The target is an ABC transporter protein, or one domain of it, from a Porticoccaceae bacterium. The binder, a nanobody, meets a largely helical site with adjoining loops and a short strand.

Target: MARYIIFGLLLSAATLSFSNEGDSNDPFEGFNRVFYELNFNILDPLLIKPVAVVYDGIAPKPLRVGLRNFFSNLDEIPNLANNILQGKLSAAGQNGGRFIINTTFGLAGFLDIAKSAGLYPAEKEDFGQTLAVWGVPEGPYLMLPFFGPSTLRDAPSNYVDSLLDPFNYNDSLSVRVAVKGVDLISLRADLLGIDDVMSGDEYLFVRDVYLQNREYVISDGVIEDDFDDLEDY

Starting binder: QVQLVESGGGLVQPGGSLRLSCAASGFTLDDYNNYWVRQAPGKGPEWLSHMSRGGSSTKYTDSVKGRFTISRDNAKNTLYLQMNSLKPDDTAVYYCVAEAYGGYNIFYWGQGTQVTVSS

Predicted structure:
């Protein structure tokens, strides 16, 4: 407890040092802080975390692992599409192969058979990364209600990626909401036991972590990341 | 209980080498994206290296590319950062970070380990 509080204070002091330059890409800070409060101080503690605690307490671990595997398998579809659009055909092949194997032999993705056979998940790719590789600038920081940190480039890209979610084509709104809810709750349950250790201005910390991680991930999008390709040469 | 514990930091001379370890408990590192992040005094966090879920992809920032190597031992559930050709500019607190899959931008942070490069 005290160890994490002290750590949060030190990170907050360093974050404040950054904040001397940080306002250049957050022109919507007022809106963003309102949605930060909604997501992290209202929705999570009043709805998402309580439901996740119940899920963690009643769902057996094989079911929790299976649900995480299932949703991870669905993500292979947008990963494949975005890897193709970025020209990463080897990674796209990995996405396709994993999706086929786990969907057919892994009980619709509940068993990660491809991983057991040595075909591991490729890096997550989204349309925001694809746009960045194509040269679209990041734009202002945005805190989206329900979705969390984003940018002007990344926020509409989430809609494009959603077109590749097969459950979004289900006619029933109840099914679409339930599937996303189960995905969210299963993810949140895996995070139980890690309390918020941040102190100081948590909004600035979350924003700066998102923006810097996003820049790091995107800037590496032009770096060859397939050591398997090196073997093949 | 989910926990990340970094170790292996210390004082090293310029040009030396150091290997950082990050032991995870309560979850499987292989199921998450893993990162090394450092924070030097008076500077912002710098995301140094990334290993994808399953270890199929690794990435490095330009300042450490060719000098640092990220690796993971899934049997020990431990992430490593091999740091070679260390410079005084590498002096910082180094953090192990795991990112939850699913796009919610939730990060598990370790406590950090101090690395000091000084003659």
């Amino acid at each position: 407890m005290a160890r994490y509080i002290i750590f949060g204070l030190l990170l907050s002091a360093a974050t404040l040092s950054f904040s001397n330059e940080g306002d250049s890409n957050d022109p919507f800070e007022g809106f963003n802080r309102v949605f930060y409060e909604l997501n992290f101080n209202i929705l999570d503690p009043l709805l998402i975390k309580p439901v996740a605690v119940v899920y963690d307490g009643i769902a057996p671990k094989p079911l929790r692992v299976g649900l995480r595997n299932f949703f991870s398998n669905l993500d292979e579809i947008p990963n494949l599409a975005n890897n193709i659009l970025q020209g990463k055909l080897s990674a796209a092949g990995q996405n396709g192969g994993r999706f086929i194997i786990n969907t057919t032999f892994g009980l619709a993705g509940f068993l990660d058979i491809a991983k057991s056979a040595g075909l591991y998940p490729a890096e997550k790719e989204d349309f925001g990364q694809t746009l960045a590789v194509w040269g679209v600038p990041e734009g202002p920081y945005l805190m989206l209600p329900f979705f969390g940190p984003s940018t002007l480039r990344d926020a509409p890209s989430n809609y494009v990626d959603s077109l590749l979610d097969p459950f979004n084509y289900n006619d029933s709104l109840s099914v679409r909401v339930a599937v996303k809810g189960v995905d969210l709750i299963s993810l949140r349950a895996d995070l139980l036991g890690i309390d918020d250790v941040m102190s100081g201005d948590e909004y600035l910390f979350v924003r700066d972590v998102y923006l810097q991680n996003r820049e790091y991930v995107i800037s590496d999008g032009v770096i060859e990341d397939d050591f398997d390709d090196l073997e093949d040469y | 209980q989910v926990q990340l514990v970094e170790s292996g930091g210390g004082l090293v001379q310029p040009g030396g080498s150091l290997r950082l370890s990050c032991a995870a408990s309560g979850f499987t590192l292989d199921d998450y994206n893993n990162y090394w992040v450092r924070q030097a005094p008076g500077k912002g966090p710098e995301w140094l290296s990334h290993m994808s879920r399953g270890g199929s992809s690794t990435k490095y920032t330009d300042s450490v590319k060719g000098r640092f190597t990220i690796s993971r031992d899934n049997a020990k559930n431990t992430l490593y950062l091999q740091m070679n050709s260390l410079k005084p500019d590498d002096t910082a607190v180094y953090y192990c970070v795991a990112e939850a899959y699913g796009g919610y931008n939730i990060f598990y942070w370790g406590q950090g380990t101090q690395v000091t490069v000084s003659s």

All structures and outcomes here come from computation, not experiment. Numbering is sequential along each chain, without an antibody scheme. Each step edits the working design, the best binder so far.

Problem: In CDR2, R53 hydrogen-bonds to target S72 and rests on target P121. What does R53->L do?

Solution: The edit is predicted to be tolerated, without gain, and is not kept. Leucine retains the proline contact and gives up the hydrogen bond, suggesting that bond contributes little.

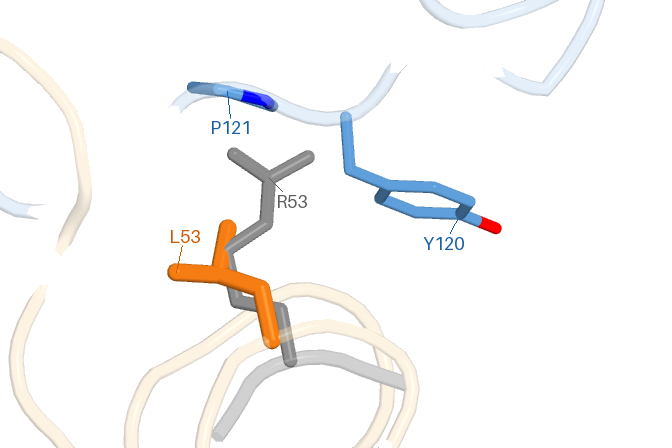
R53->L near target Y120 and P121, with the old side chain gray, the new one orange and target residues blue. Each close-up shows one of several predicted models, with close polar atoms joined by dashes; the discussion ignores those that don't recur across predictions.

Problem: G54 in CDR2 grazes target Y120 and P121. How does G54->D fare?

Solution: Predicted affinity is about unchanged, so glycine stays. Aspartate leans on target Y120, but binder P45 leaves target Q212, perhaps an even trade.

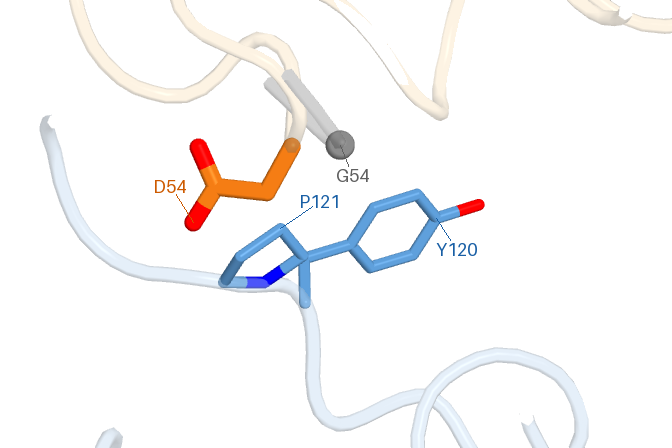
G54->D beside target Y120 and P121.

Problem: Y32 in CDR1 brushes target D190, while G55 and T58 in CDR2 lack steady partners. What follows from Y32->G, G55->R and T58->S?

Solution: The trio is predicted to destabilize the complex and is dropped. The variant cannot be placed reliably, so contacts offer no explanation.

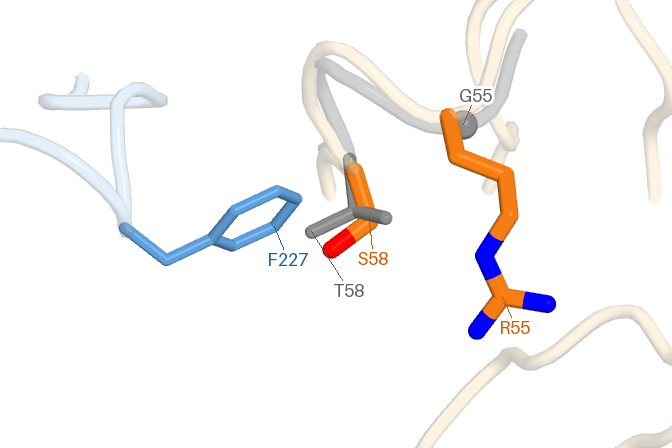
T58->S and G55->R with target F227.

Problem: D30 in CDR1 forms a salt bridge with target K115. In CDR3, Y104 touches target L184 and L187, while Y108 meets target L191, I194 and the D190 backbone. What about D30->N, Y104->F and Y108->F?

Solution: An equally strong binder is expected, and the working design stands. N30 hydrogen-bonds to target Y120, F104 meets target D183 and L187, and F108 lies against target L9, L191 and I194. The new contacts may offset the lost charge and hydroxyls.

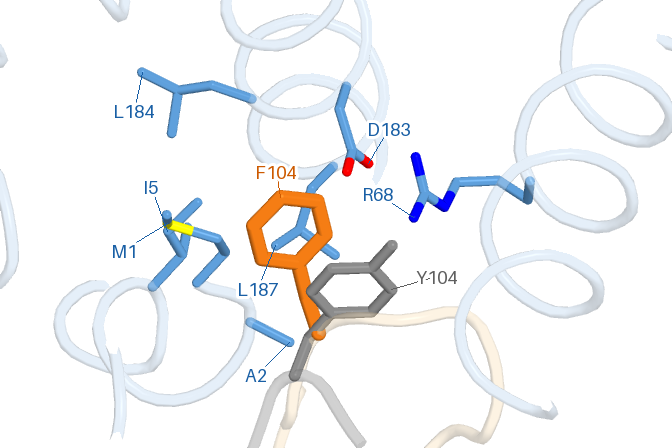
Y104->F near target D183, L184 and L187.

Problem: S52 in CDR2 skims target P121 and E123. Y101 in CDR3 touches target S72 and hydrogen-bonds to target D75, and Y104 has its two leucine partners. What do S52->D, Y101->H and Y104->H bring?

Solution: There is neither a predicted gain nor a loss, and none is kept. D52 only grazes target E123, H101 retains target S72, and H104 touches target L187 and takes over the bond to D75, possibly compensating.

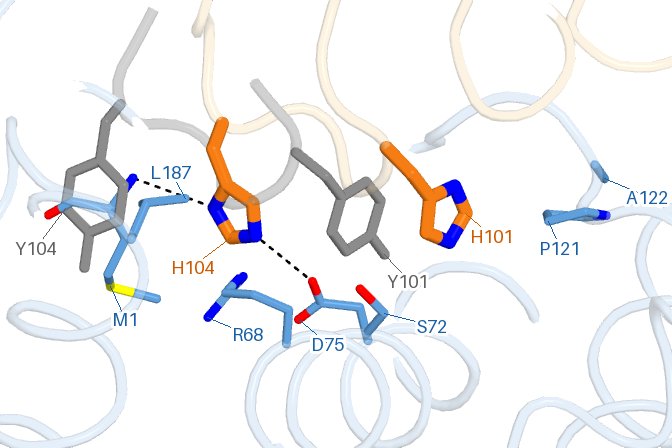
Y101->H and Y104->H near target S72, D75 and L187.

Problem: H50 in CDR2 hydrogen-bonds to target E123 and sits against target Y216. G55 has no steady partner, and G103 in CDR3 brushes target K124. How do H50->K, G55->Y and G103->Q compare?

Solution: They are predicted to be merely tolerated and are set aside. K50 forms a salt bridge with target E123, Y55 reaches target Y120, and Q103 meets target D75 and K124. Binder Y108 loses its backbone partner, which may cancel any benefit.

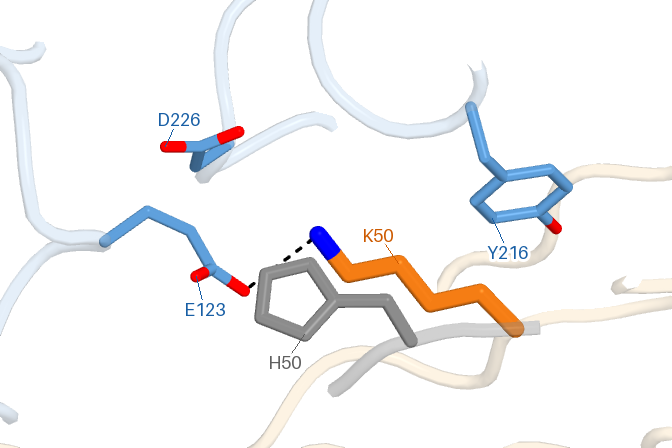
H50->K beside target E123 and Y216.

Problem: T58 makes no lasting contact, E99 in CDR3 skims target N213, and Y101 engages target S72 and D75. What happens with T58->S, E99->K and Y101->A?

Solution: Predicted affinity decreases, and the edits are discarded. No dependable pose emerges. Charge reversal or ring removal could be responsible, as could T58->S, which also featured in the earlier predicted loss.

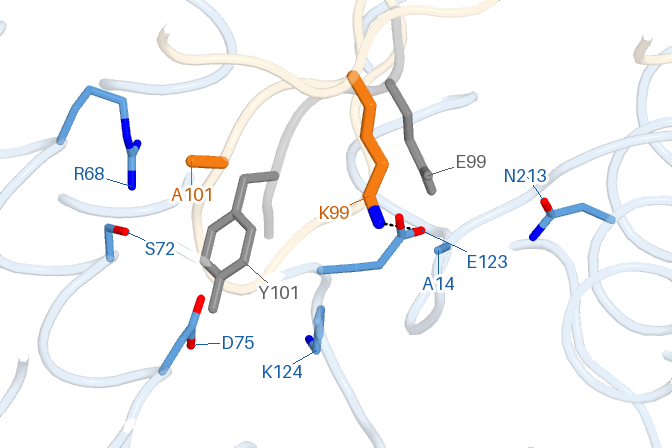
Y101->A and E99->K with target S72, D75 and N213.

Problem: D31 in CDR1 pairs with the charge of target K115. In CDR3, G103 grazes target K124 and I106 rests on target L191. What comes of D31->Y, G103->F and I106->L?

Solution: The set is predicted to stabilize the complex and becomes the working design. In a shifted pose, F103 nestles against target I48, F146 and L184, L106 meets target F40, and Y31 scarcely reaches target K115. Nonpolar burial probably outweighs the lost salt bridge, though no edit is isolated.

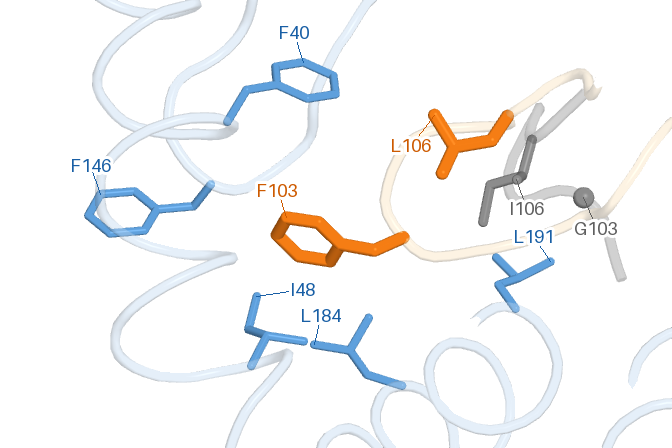
G103->F and I106->L among target F40, I48, F146 and L184.

Problem: S52 now lies against target E123. What is the effect of S52->Y?

Solution: Predicted affinity increases, and tyrosine is carried forward. It spans target P121, A122, E123 and K124, so the likely benefit is a broad ring covering loop surface that serine cannot reach.

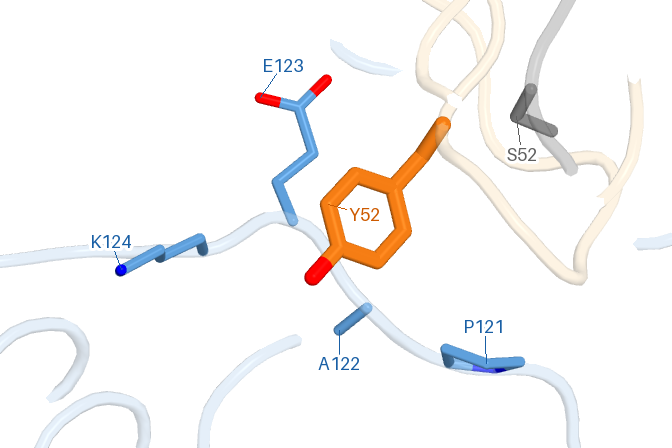
S52->Y along target P121 to K124.

Problem: D30 has its salt bridge to target K115, H50 hydrogen-bonds to target E123 and Y216, and S57 in CDR2 brushes that same glutamate. Where do D30->E, H50->F and S57->M lead?

Solution: A much weaker binder is expected, and the set is rejected. Its pose is uncertain. Phenylalanine cannot make histidine's side-chain hydrogen bonds, a plausible cause, although the other edits may contribute.

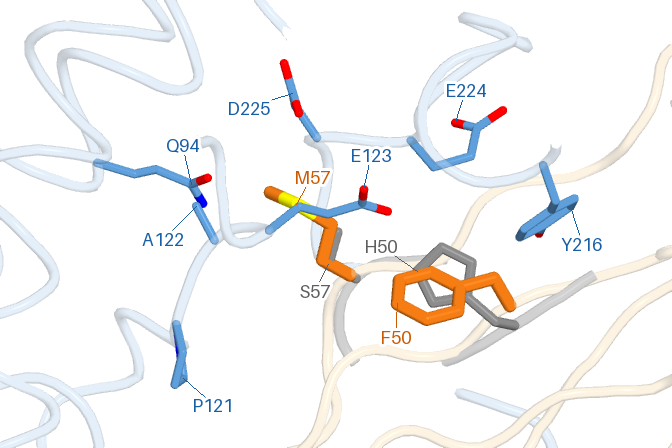
H50->F and S57->M near target E123 and Y216.

Problem: G55 now skims target Y120. In CDR3, A100 touches target L191 and G102 grazes target L187. How do G55->S, A100->L and G102->W perform?

Solution: Together they are predicted to be advantageous and join the working design. S55 hydrogen-bonds to the target P121 backbone, L100 covers target L191 and I194, and W102 spreads across target D44, I48, L184, R188 and L191. Better filling against the helices and the added bond may both help.

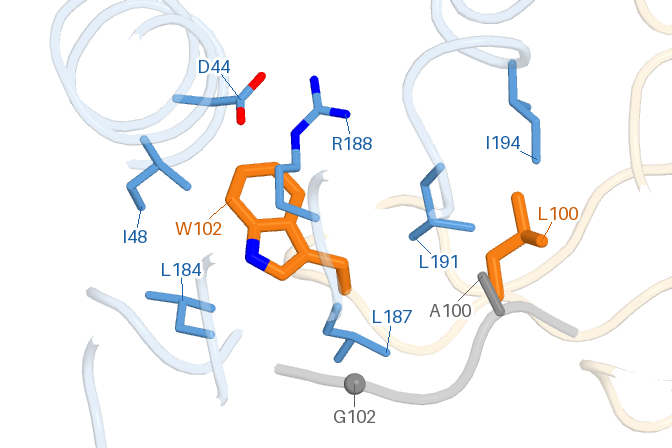
G102->W and A100->L among target D44, I48, L184, R188, L191 and I194.

Problem: Y104 now rests on target F40. What does Y104->L change?

Solution: This is a predicted gain, and it is kept. Leucine contacts target N39, F40 and D44, while binder Y101 gains a hydrogen bond to target D44 and contact with target R188. The smaller side chain may let CDR3 settle better, although binder D30 loses its salt bridge in this pose.

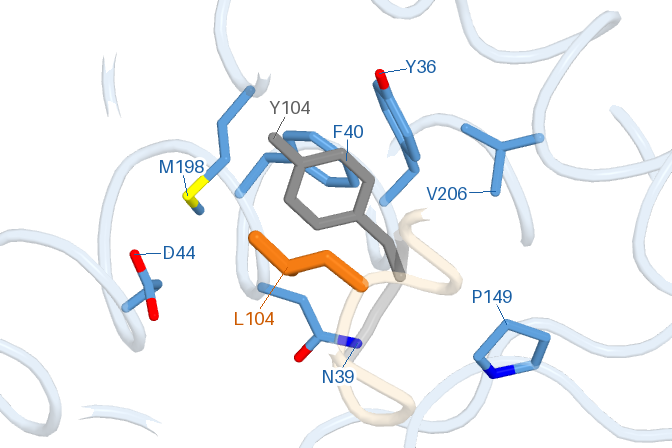
Y104->L beside target N39, F40 and D44.

Problem: Y52 covers target P121 to E123, and L104 meets target N39, F40 and D44. N105 in CDR3 touches target P149, V206 and Y210, hydrogen-bonding to the V206 backbone. What results from Y52->R, L104->F and N105->Y?

Solution: The combination is predicted to be severely damaging and is dropped. R52 loses target P121, F104 keeps only target F40, and Y105 touches target Y210 and bonds to target N213. Binder Y35, W47 and H50 also lose contacts, so extra CDR3 bulk may unseat the wider interface, though the edits cannot be separated.

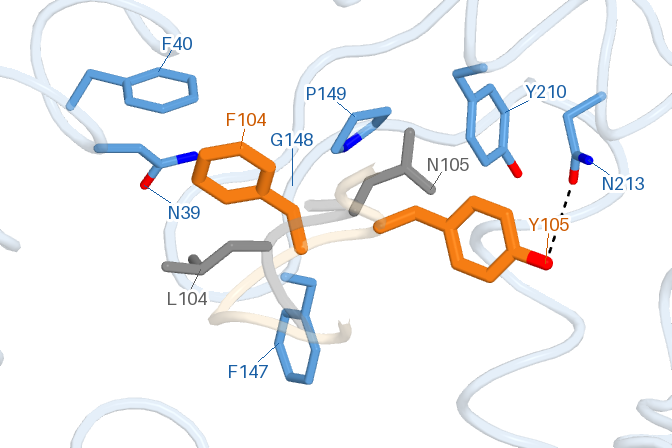
L104->F and N105->Y with target F40, Y210 and N213.

Problem: R53 sits near the like charge of target K124, N105 retains its contacts around target V206, and S56 in CDR2 brushes target Y120. What do R53->K, S56->N and N105->G do?

Solution: A stronger binder is expected, and all three are adopted. K53 has no steady partner, N56 leans on target Y120, and G105 only grazes target P149 and V206. Binder Y101 and L104 gain target I194 and M198, respectively. Eased repulsion, added packing or a more pliable CDR3 could each contribute.

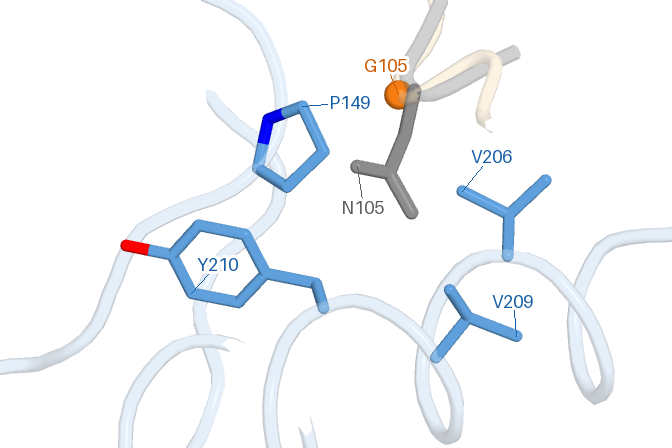
N105->G near target P149, V206 and Y210.

This working design is the best overall, with a large predicted gain over the start. It carries D31->Y, S52->Y, R53->K, G55->S, S56->N, A100->L, G102->W, G103->F, Y104->L, N105->G and I106->L.

Final binder: QVQLVESGGGLVQPGGSLRLSCAASGFTLDYYNNYWVRQAPGKGPEWLSHMYKGSNSTKYTDSVKGRFTISRDNAKNTLYLQMNSLKPDDTAVYYCVAELYWFLGLFYWGQGTQVTVSS

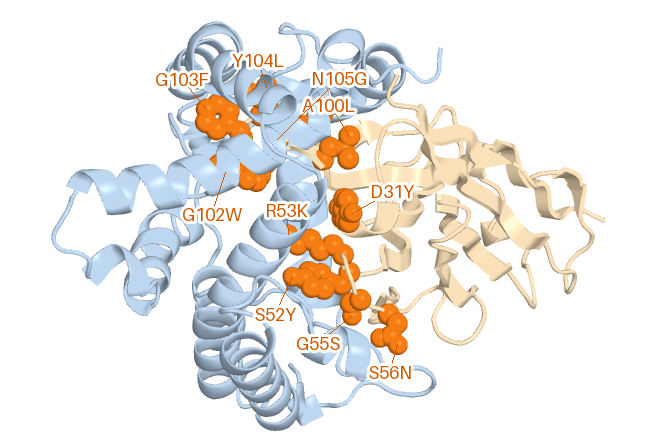
The final complex, with the target pale blue, the binder pale orange and side chains that differ from the start as orange spheres.

The predictions favor a largely hydrophobic CDR3: aromatics at 101 to 103 and leucines at 100, 104 and 106, covering target F40, I48, F146, F147 and the stretch from L184 to M198. Binder Y101 adds a hydrogen bond to target D44, and glycine is accommodated at 105. In CDR2, they favor tyrosine at 52 along target P121 to K124, small polar residues at 55 and 56, and a hydrogen-bond donor at 50 facing target E123. Framework W47 and W109 supply aromatic packing around target V209.

Only binder Y52 and L104 have their predicted benefit shown by single edits. On the less certain evidence of grouped edits, the predictions argue against a nonpolar ring at 50, positive charge close to target K124, and paired aromatics at 104 and 105.